# Designing an antibody Fv against the 10 kDa chaperonin

The target is the 10 kDa chaperonin, a small protein of the family that caps the chaperonin folding chamber.

Target sequence: MKAVNHYVVVDKIKEAEKKVGGLLITESTDTENRYLKGKVISVGNLVEGVEVGDVVNYDKHAGHGITHKDKFYFVIRVGDIVLVD

The binder is an antibody Fv with a heavy chain (HC) and a light chain (LC), each numbered sequentially.

Starting sequences: VH: EVQLQESGPSLVKPSQTLSLTCSVTGDSRTGIRTSWIRKFPGNKLEYMGYIRSLDMIYYHPSLKSRISITRDTSKNQYYLQLNSVTTEDTATYYCARGALEYWGQGTSVTVSS VL: DIVLTQSPATLSVTPGDSVSLSCRASQSVGRYLHWYQQKSHESPRLLIKYSDELLSGIPSRFSGSGSGTDFTLSINSVETEDFGMYFCQQDLNNLPTFGGGTKLEIK

The two are predicted to dock like this:
């Protein structure tokens, strides 16, 4: 699977559960965390600064899911990526 | 075809600095991660670190105090320095590109008196 | 560090045999497990990425499976060119680690 133009295919990384004040926090309950982490699977031919294998932080409202060969991915634009770990 | 070639001394004395060069051909992209990996006697592989776009670097925590990875984009060359070497640094050193898809042939380095 | 344990350490076979090599991770790495072949006097060559994705140019007799902590590299009908070392590698985070390797050798 090969992304085109400015698109990036990511595999969302599920965040580990964390505790705040003895309470368990998950992604679904963390309203302050606007960004998600994903492993970059493919980068479009116009993408710069992001490469396959990177762990990136991207806008949680960005992009759409796709299924390819029974595996689920997200397709986002490179502009939705704010940090590379 | 992307090709990587390591070069440098095969013998280094303890306490000296090991300096190696990785020359890259067939890929002029400067933002792509270039990594150093070494293989010890006994076939144990250790990821040492990388350099990528904007001279962003990562070093393995166990090496951070004595490793330096740099580059010269005009020559498409990548450099490894490892200070204060001991016999435990005897290994074959490789450079690799991207998500470790392309590897050099490796250069054998012995640290001994 | 995420420790990868490969077994067996050595696997002696006759050309034509089918084999499976195991890699076990100390914690889940999802599908971020890759397989390399290294023949004598050569560099590692990536065979399979993301557990089961065969790289272009790698013979179809190679296949991979698994996720989480247990992974398998399979070679269907070993050929003489397949003898050598096989390493698994994970890159879930910024610190890739490698397994200790399995030596595939002629019986």
């Amino acid at each position: 699977m090969k992304a085109v133009n400015h698109y990036v295919v990511v595999d969302k990384i599920k965040e580990a559960e964390k505790k705040v004040g003895g309470l368990l926090i998950t992604e679904s309950t963390d309203t302050e965390n606007r960004y998600l982490k994903g492993k970059v699977i493919s980068v479009g031919n116009l993408v710069e600064g992001v490469e396959v294998g990177d762990v990136v932080n991207y806008d949680k409202h960005a992009g759409h899911g796709i299924t390819h060969k029974d595996k689920f991915y997200f397709v986002i634009r490179v502009g939705d990526i704010v940090l590379v770990d | 075809e992307v090709q990587l070639q390591e070069s440098g001394p095969s013998l280094v004395k303890p306490s000296q600095t090991l300096s190696l060069t990785c020359s890259v051909t067939g890929d002029s992209r400067t933002g792509i991660r270039t990594s150093w990996i070494r293989k010890f006697p006994g076939n144990k592989l250790e990821y040492m670190g990388y350099i990528r776009s904007l001279d962003m670097i990562y070093y393995h925590p166990s090496l951070k105090s004595r490793i330096s990875i740099t580059r010269d984009t005009s020559k498409n060359q990548y450099y490894l320095q490892l200070n204060s070497v001991t016999t435990e640094d005897t290994a074959t050193y490789y450079c690799a590109r991207g998500a470790l898809e392309y590897w050099g042939q490796g250069t054998s380095v012995t640290v001994s008196s | 560090d995420i420790v990868l344990t490969q077994s067996p350490a050595t696997l002696s076979v006759t050309p034509g045999d089918s084999v499976s090599l195991s890699c076990r991770a100390s914690q889940s790495v999802g599908r971020y497990l890759h397989w390399y072949q290294q023949k004598s006097h050569e560099s590692p060559r990536l065979l399979i990425k993301y557990s089961d994705e065969l790289l272009s140019g790698i013979p179809s007799r190679f296949s991979g499976s698994g996720s989480g902590t247990d992974f398998t590299l399979s070679i269907n009908s070993v050929e003489t060119e397949d003898f050598g070392m096989y390493f698994c590698q994970q890159d879930l985070n910024n610190l890739p680690t490698f397994g200790g390797g399995t030596k595939l050798e002629i019986k």

The site spans strands and loops of the target, including Asp11 to Lys14, Lys39 to Ile41, Gly49 to Val55, Lys71 to Tyr73, Val84 and Asp85. Binder residues are always marked HC or LC, and unmarked residues belong to the target.

All structures and binding changes here come from a prediction model, not from measurement. Each candidate is built from and compared with the reference, the best design so far. The first reference is the starting design, which the model cannot place reliably on the target.

## LC Gly30Gln/Tyr50Trp

Problem: What happens when CDR-L1 gains an amide side chain and CDR-L2 a larger aromatic ring?

Solution: Predicted affinity increases, and this candidate becomes the reference. The Fv now has a defined pose, in which LC Gln30 lies against Ile13 and hydrogen-bonds to the Lys14 backbone, while LC Trp50 rests on Ile41. A long amide can reach exposed backbone and an indole suits a nonpolar side chain, so either change may contribute.

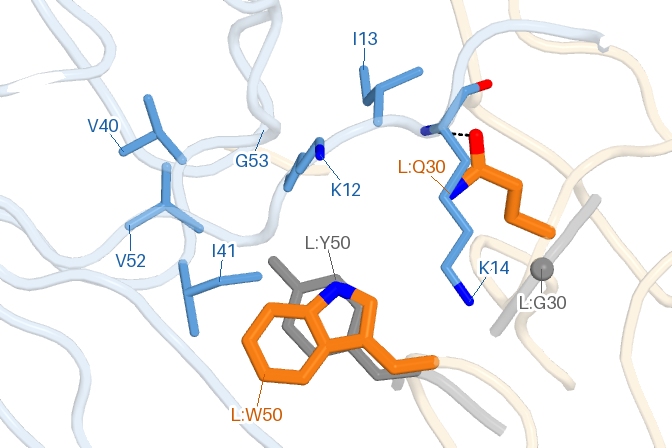
LC Tyr50Trp/Gly30Gln near Ile13, Lys14 and Ile41, with old side chains gray, new ones orange and target residues blue. These views use one predicted model apiece and draw its polar contacts as dashes; some don't hold up in repeat predictions, and the text doesn't count them.

## HC Arg52Tyr with LC Asn94Gln

Problem: How does the design respond to an aromatic ring in CDR-H2 and a longer amide in CDR-L3?

Solution: Predicted affinity decreases sharply, and no reliable pose remains. In the reference, HC Arg52 forms salt bridges with Glu51 and Asp54 and hydrogen-bonds to the Gly49 backbone. Tyrosine has no charge to offer this acidic patch, a likely cause. Lengthening LC Asn94 may also disturb its hydrogen bond to the Asp85 backbone.

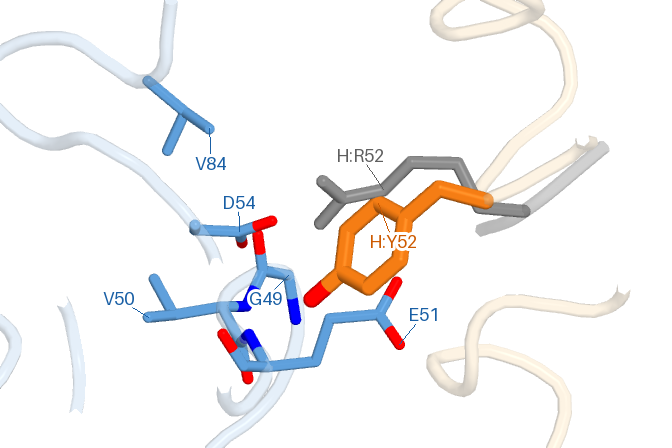
HC Arg52Tyr overlaid on the reference pose, near Gly49, Glu51 and Asp54.

## LC Tyr32Lys/Asp91Pro

Problem: What follows from a lysine in CDR-L1 and a proline in CDR-L3?

Solution: By the model, this candidate is much less likely to bind, and its placement becomes uncertain. LC Tyr32 hydrogen-bonds to Asp11 and lies against Ile13 and Lys39, while LC Asp91 holds Lys39 through a salt bridge and a backbone hydrogen bond. Together the changes add positive charge and remove negative charge beside a target lysine. Proline may also reshape the loop.

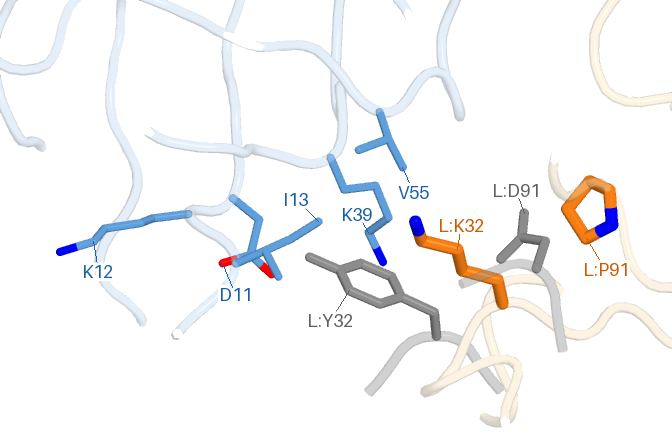
LC Tyr32Lys/Asp91Pro near Asp11, Ile13 and Lys39.

## HC Arg33Glu with LC Asn93Leu

Problem: What is the effect of reversing a charge in CDR-H1 and making a CDR-L3 residue nonpolar?

Solution: The predicted effect is strongly negative, with no dependable pose. HC Arg33 pairs with Asp54 and makes a backbone hydrogen bond to Glu51, so a glutamate here would probably be repelled. LC Asn93 has no consistent target contact, which makes the charge reversal the likelier cause.

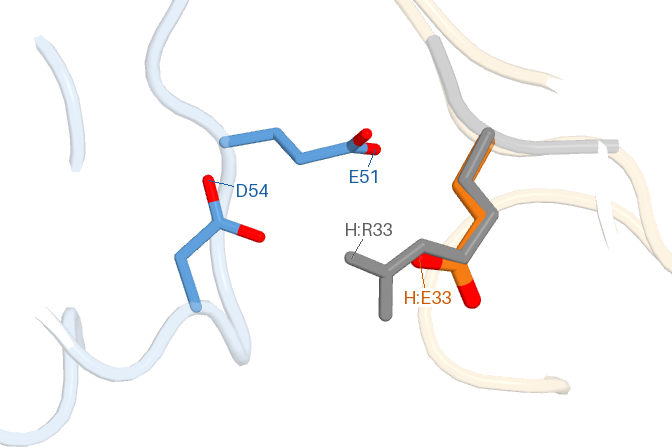
HC Arg33Glu overlaid on the reference pose, near Glu51 and Asp54.

## HC Gly31Asn with LC Tyr32Pro

Problem: How does an asparagine in CDR-H1 combine with a proline in CDR-L1?

Solution: Predicted affinity is essentially unchanged, so the reference stays. HC Asn31 only grazes Glu51, as the glycine does. LC Pro32 keeps contact with Lys39 but gives up the tyrosine's contacts with Asp11 and Ile13. New packing elsewhere may compensate: HC Met56 meets Val84, and LC Trp50 and LC Asp91 settle against Lys39.

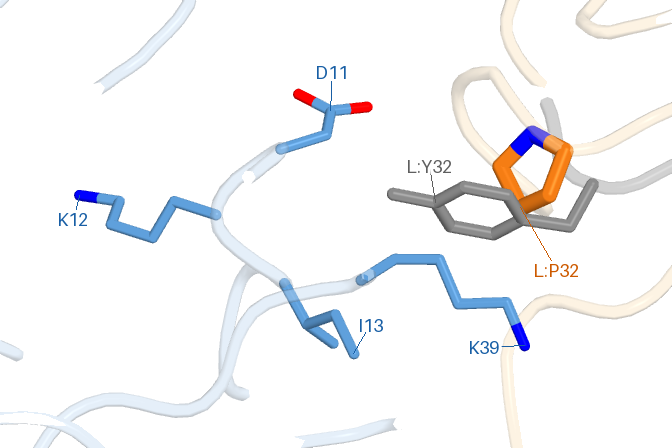
LC Tyr32Pro near Asp11, Ile13 and Lys39.

## HC Gly31Asn with LC Tyr32Met

Problem: What if the same asparagine is paired with methionine?

Solution: This candidate is predicted to bind better, and both changes are carried forward. HC Asn31 again only skims Glu51. LC Met32 lacks the tyrosine's hydrogen bond but fits against Asp11, Ile13 and Lys39. The previous candidate differs only at this position, so methionine accounts for the advantage over it, probably because a flexible, nonpolar chain covers surface that proline cannot reach.

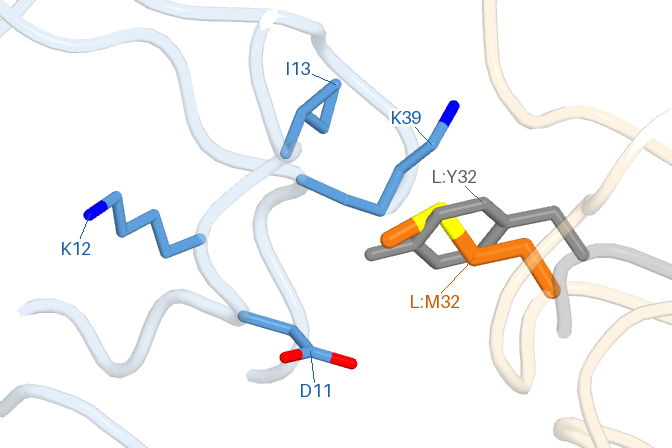
LC Tyr32Met near Asp11, Ile13 and Lys39.

## HC Ala99Asn with LC Asp91Asn

Problem: What does an asparagine in each CDR3 loop do?

Solution: The pair is predicted to boost binding and enters the reference. LC Asn91 keeps the backbone hydrogen bond to Lys39 but loses the salt bridge, which is evidently dispensable here. HC Asn99 brushes Gly53 as well as Val52, which the alanine already grazes. Packing of LC Arg31 on Tyr73 and of LC Asn94 on Asp85 disappears, so the contacts do not explain the gain.

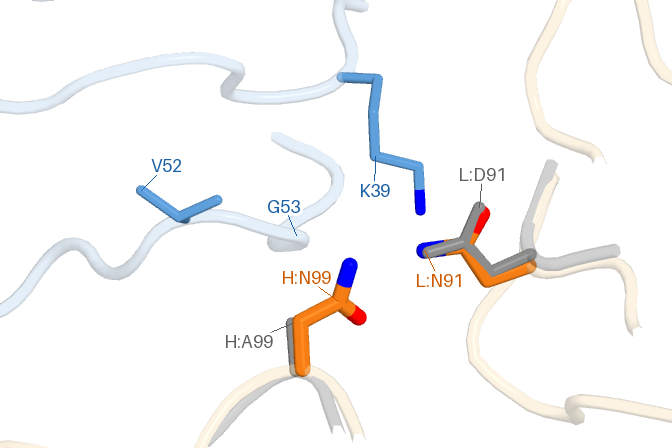
LC Asp91Asn and HC Ala99Asn near Lys39, Val52 and Gly53.

## LC Gln30Asp/Arg31Met/Asn91Arg

Problem: How does the design respond when charges are rearranged across CDR-L1 and CDR-L3?

Solution: Predicted affinity decreases steeply, and the model finds no convincing pose. In the reference, LC Gln30 hydrogen-bonds to the Lys12 and Lys14 backbone, and LC Arg31 forms a salt bridge with Asp11. Aspartate may be too short for the first role, and methionine cannot fill the second. LC Arg91 also brings bulk and like charge toward Lys39. Any of these could be responsible.

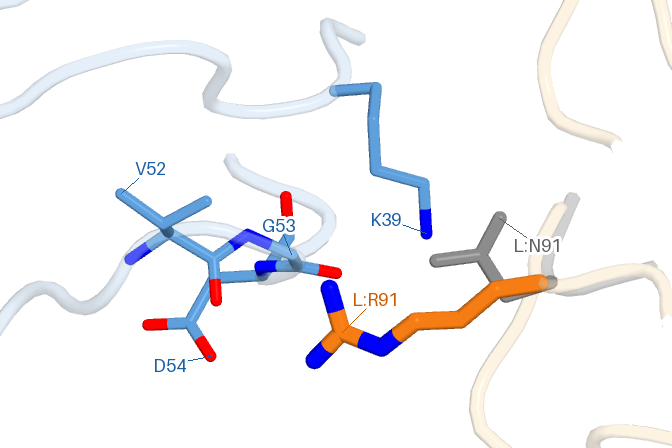
LC Asn91Arg overlaid on the reference pose, near Lys39, Val52, Gly53 and Asp54.

## LC Asn91Ile/Asn94Ile

Problem: What happens when isoleucine replaces these CDR-L3 asparagines?

Solution: The candidate is predicted to bind much worse. LC Ile91 retains the backbone hydrogen bond to Lys39, while LC Ile94 trades a hydrogen bond to the Asp85 backbone for packing against Val55 and Asp85. HC Arg33 also loses the salt bridge it has by now formed with Glu51. New hydrogen bonds from HC Ser53 to Glu51 and HC Tyr58 to the Asp85 backbone apparently do not make up for these losses.

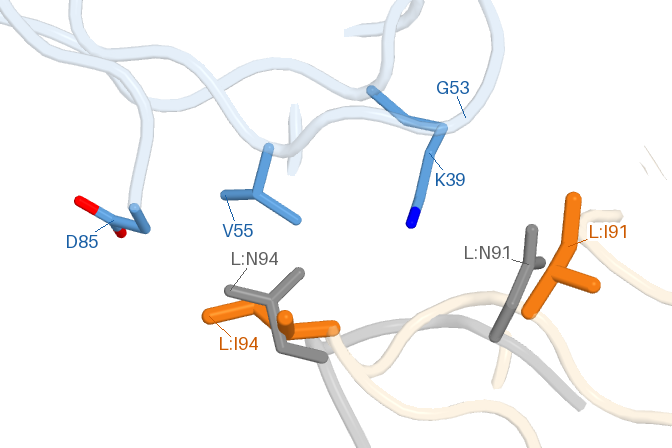
LC Asn94Ile/Asn91Ile near Lys39, Val55 and Asp85.

## HC Asn31His with LC Arg31Gln/Asp52Gln

Problem: What comes of a histidine in CDR-H1 and neutral glutamines in CDR-L1 and CDR-L2?

Solution: These changes are predicted to diminish binding greatly. The salt bridges from LC Arg31 to Asp11 and from LC Asp52 to Lys71 vanish. LC Gln31 replaces an unfavorable like-charge approach to Lys71 with a hydrogen bond, but LC Gln52 makes no lasting contact. HC His31 remains peripheral, near Glu51, so the lost charge pairs are the likeliest explanation.

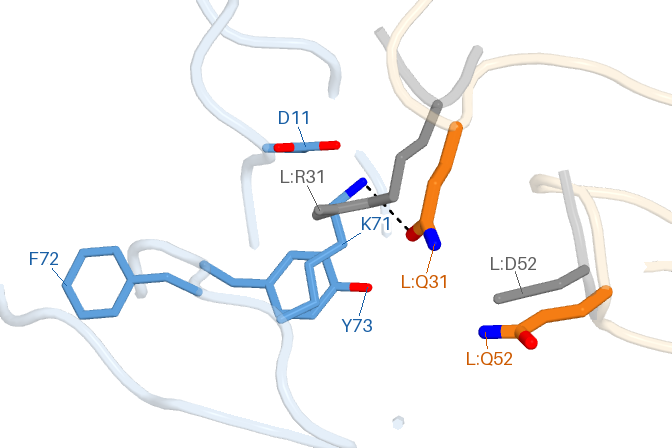
LC Arg31Gln/Asp52Gln near Asp11, Lys71 and Tyr73.

## HC Arg33Asn with LC Asn91Gln

Problem: How do a neutral amide in CDR-H1 and a longer one in CDR-L3 fare?

Solution: The model rates binding as far less likely and cannot settle on a pose. Asparagine is too short and lacks the charge to reproduce the salt bridges from HC Arg33 to Glu51 and Asp54. The extra length of LC Gln91 beside Lys39 may matter too.

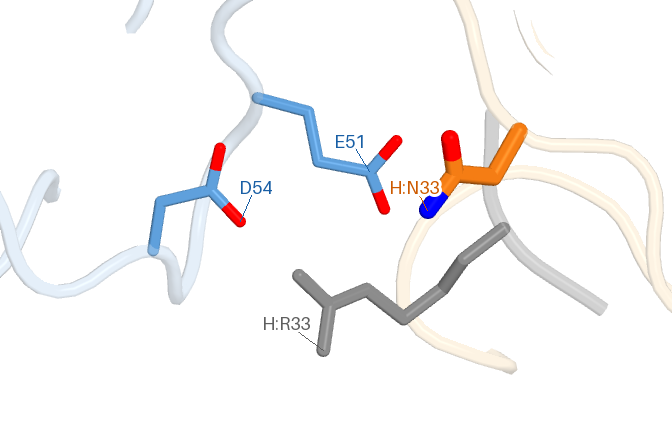
HC Arg33Asn near Glu51 and Asp54.

## LC Met32Arg/Leu92Pro

Problem: What results from an arginine in CDR-L1 and a proline in CDR-L3?

Solution: There is a large decrease in predicted affinity, with no trustworthy pose. LC Met32 and LC Leu92 both cover Ile13 in the reference. Arginine might pair with Asp11, but it also brings charge close to Ile13 and Lys39. As with the earlier lysine, the accompanying proline prevents a firm verdict on positive charge here.

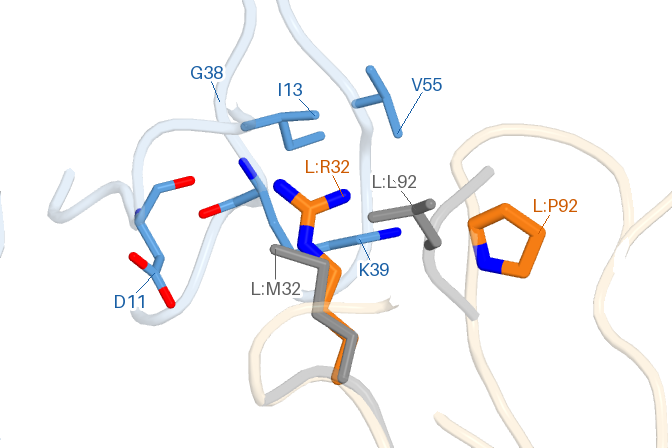
LC Met32Arg/Leu92Pro overlaid on the reference pose, near Asp11, Ile13 and Lys39.

## HC Arg33Asn with LC Arg31Lys

Problem: What if the CDR-H1 asparagine is paired with an arginine-to-lysine swap in CDR-L1?

Solution: The predicted effect is heavily negative, and the pose dissolves. LC Lys31 preserves the charge that pairs with Asp11, though not the geometry. The change shared with the earlier candidate, HC Arg33Asn, again removes a partner for Glu51 and Asp54 and is the stronger suspect.

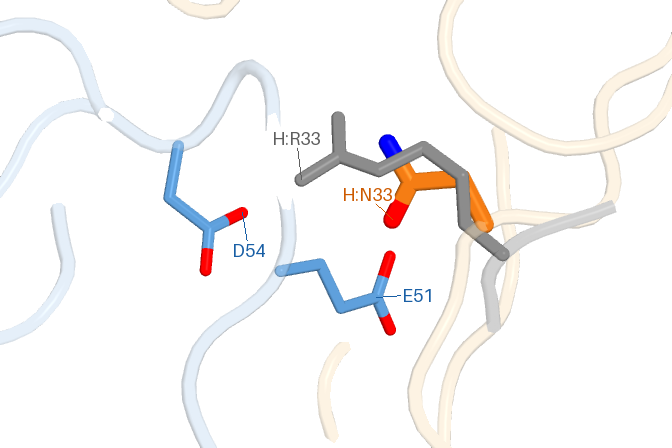
HC Arg33Asn overlaid on the reference pose, near Glu51 and Asp54.

## HC Arg52Phe with LC Asn93Val

Problem: What do nonpolar side chains do at these CDR-H2 and CDR-L3 positions?

Solution: Much weaker binding is predicted, without a clear pose. Phenylalanine can neither pair with Glu51 and Asp54 nor donate the side-chain hydrogen bond that the Gly49 backbone would accept. LC Asn93 only grazes Lys39 and Val55, though it may help shape its loop. The result echoes HC Arg52Tyr and suggests that this position needs its arginine.

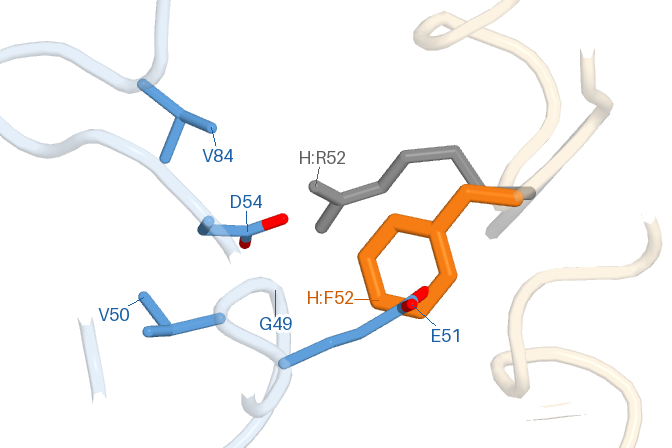
HC Arg52Phe overlaid on the reference pose, near Gly49, Glu51 and Asp54.

## LC Leu92Ala/Asn93Val

Problem: How does the same valine fare beside an alanine in CDR-L3?

Solution: Predicted affinity decreases markedly. LC Ala92 no longer reaches Ile13, and LC Val93 only skims Lys39. LC Met32 loses Ile13 too, and LC Asn94 loses its hydrogen bond to the Asp85 backbone, although LC Arg31 regains Tyr73. These changes seem to loosen neighboring contacts, so the valine may also have mattered in the previous candidate.

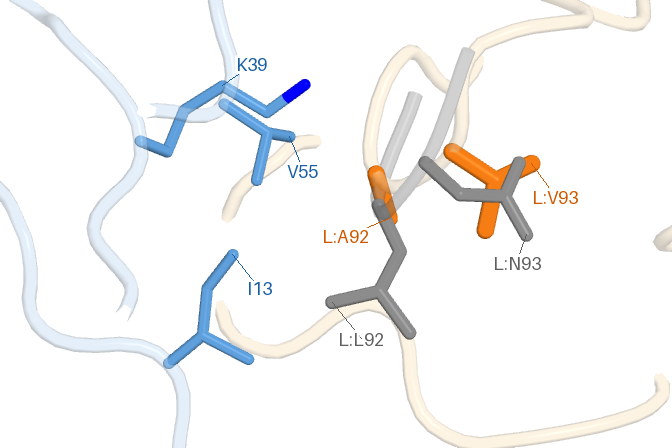
LC Leu92Ala/Asn93Val near Ile13, Lys39 and Val55.

## HC Tyr50Lys/Ile57Thr with LC Leu55Glu

Problem: What is the effect of more polar side chains in CDR-H2 and CDR-L2?

Solution: By the model, this candidate is more likely to bind, and it becomes the reference. None of the new side chains contacts the target consistently, and of the old ones only HC Tyr50 grazes it, at Asp85. Instead, HC Arg33 takes over packing against Glu51 from HC Arg52 and gains a hydrogen bond to the Val52 backbone, while HC Asn99 settles against Val52. The benefit appears indirect and cannot be assigned to any one change.

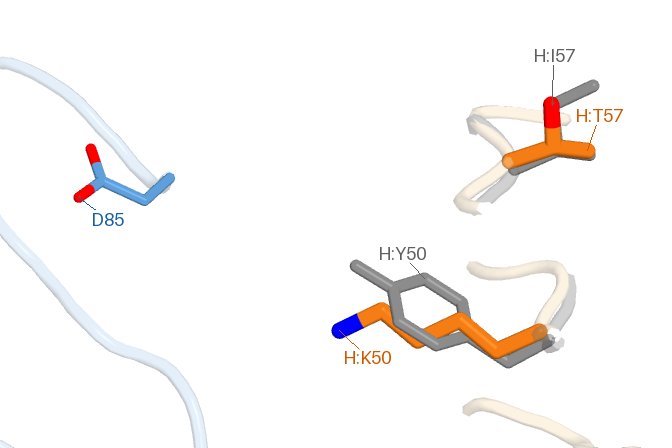
HC Tyr50Lys/Ile57Thr near Asp85.

## LC Met32Trp/Leu92His

Problem: What happens when aromatic rings enter CDR-L1 and CDR-L3?

Solution: The pair is predicted to diminish binding substantially. LC Trp32 keeps the methionine's packing and adds a hydrogen bond to Asp11, while LC His92, like the leucine in this reference, only brushes Ile13, Lys39 and Val55. However, HC Arg52 loses its salt bridge with Glu51 and HC Asn99 leaves Val52. HC Arg33 shifts its packing from Glu51 to Gly53, and HC Ser53 bonds to Glu51. The rings may nudge the whole Fv into a poorer fit.

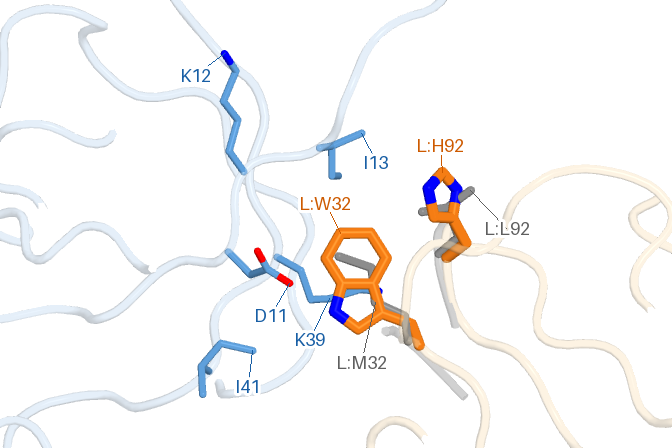
LC Met32Trp/Leu92His near Asp11, Ile13 and Lys39.

## HC Asn99Asp with LC Asp52Asn/Leu92Tyr

Problem: What follows from adding an acid to CDR-H3, removing one from CDR-L2 and placing a tyrosine in CDR-L3?

Solution: The candidate is predicted to bind worse, and the reference stays. LC Asn52 reduces the salt bridge with Lys71 to a hydrogen bond. HC Asp99 still rests on Val52, but puts negative charge near the acidic patch. These may outweigh the gains: LC Tyr92 reaches Ile13 and the Lys14 backbone, LC Glu53 engages Lys71 and Tyr73, and LC Trp50 makes a backbone hydrogen bond to Lys71.

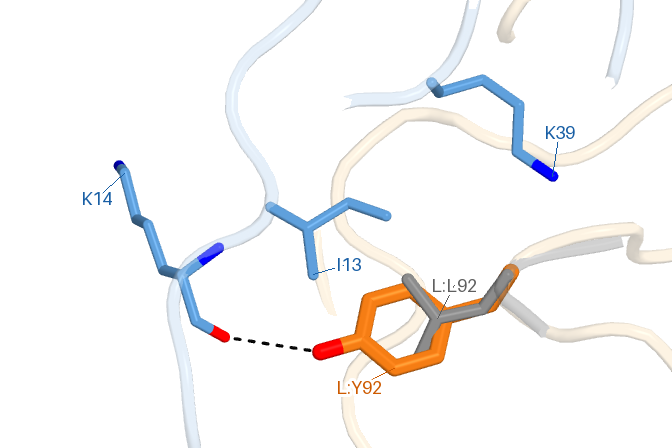
LC Leu92Tyr near Ile13, Lys14 and Lys39.

## The resulting design

The best design carries HC Gly31Asn/Tyr50Lys/Ile57Thr/Ala99Asn and LC Gly30Gln/Tyr32Met/Tyr50Trp/Leu55Glu/Asp91Asn. It is predicted to bind far better than the starting design, with moderate confidence in the modelled interface.

Final sequences: VH: EVQLQESGPSLVKPSQTLSLTCSVTGDSRTNIRTSWIRKFPGNKLEYMGKIRSLDMTYYHPSLKSRISITRDTSKNQYYLQLNSVTTEDTATYYCARGNLEYWGQGTSVTVSS VL: DIVLTQSPATLSVTPGDSVSLSCRASQSVQRMLHWYQQKSHESPRLLIKWSDELESGIPSRFSGSGSGTDFTLSINSVETEDFGMYFCQQNLNNLPTFGGGTKLEIK

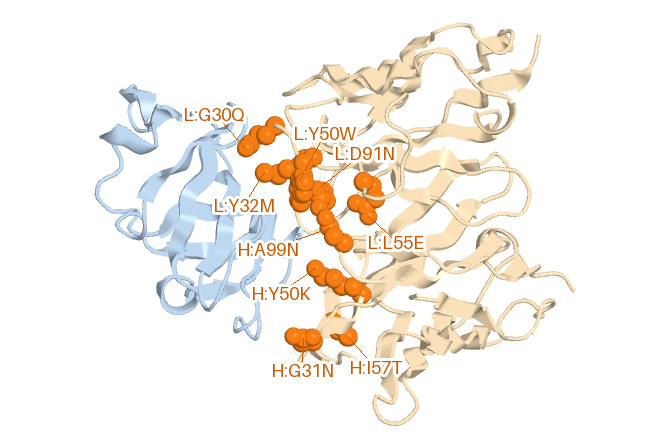
The whole final complex, with the target pale blue, the binder pale orange and side chains that differ from the start as orange spheres.

## What the target wants from a binder

The predictions favor arginines at HC 33 and HC 52, facing Glu51 and Asp54. Every candidate that replaces either loses its pose, though each also carries another change. They also favor charge pairing from LC Arg31 to Asp11 and from LC Asp52 to Lys71.

Around Ile13, Lys39 and Ile41, the model prefers a flexible nonpolar methionine at LC 32 and a broad tryptophan at LC 50. Neutral amides suit the remaining contacts: LC Gln30 at the Lys12 and Lys14 backbone, LC Asn91 at Lys39, LC Asn94 at the Asp85 backbone and HC Asn99 against Val52.

The predictions argue against removing those charge pairs, placing positive charge beside Lys39, or putting prolines or branched nonpolar replacements into CDR-L3. A new local contact is favored only if the rest of the interface holds, especially the heavy chain's grip on the acidic patch.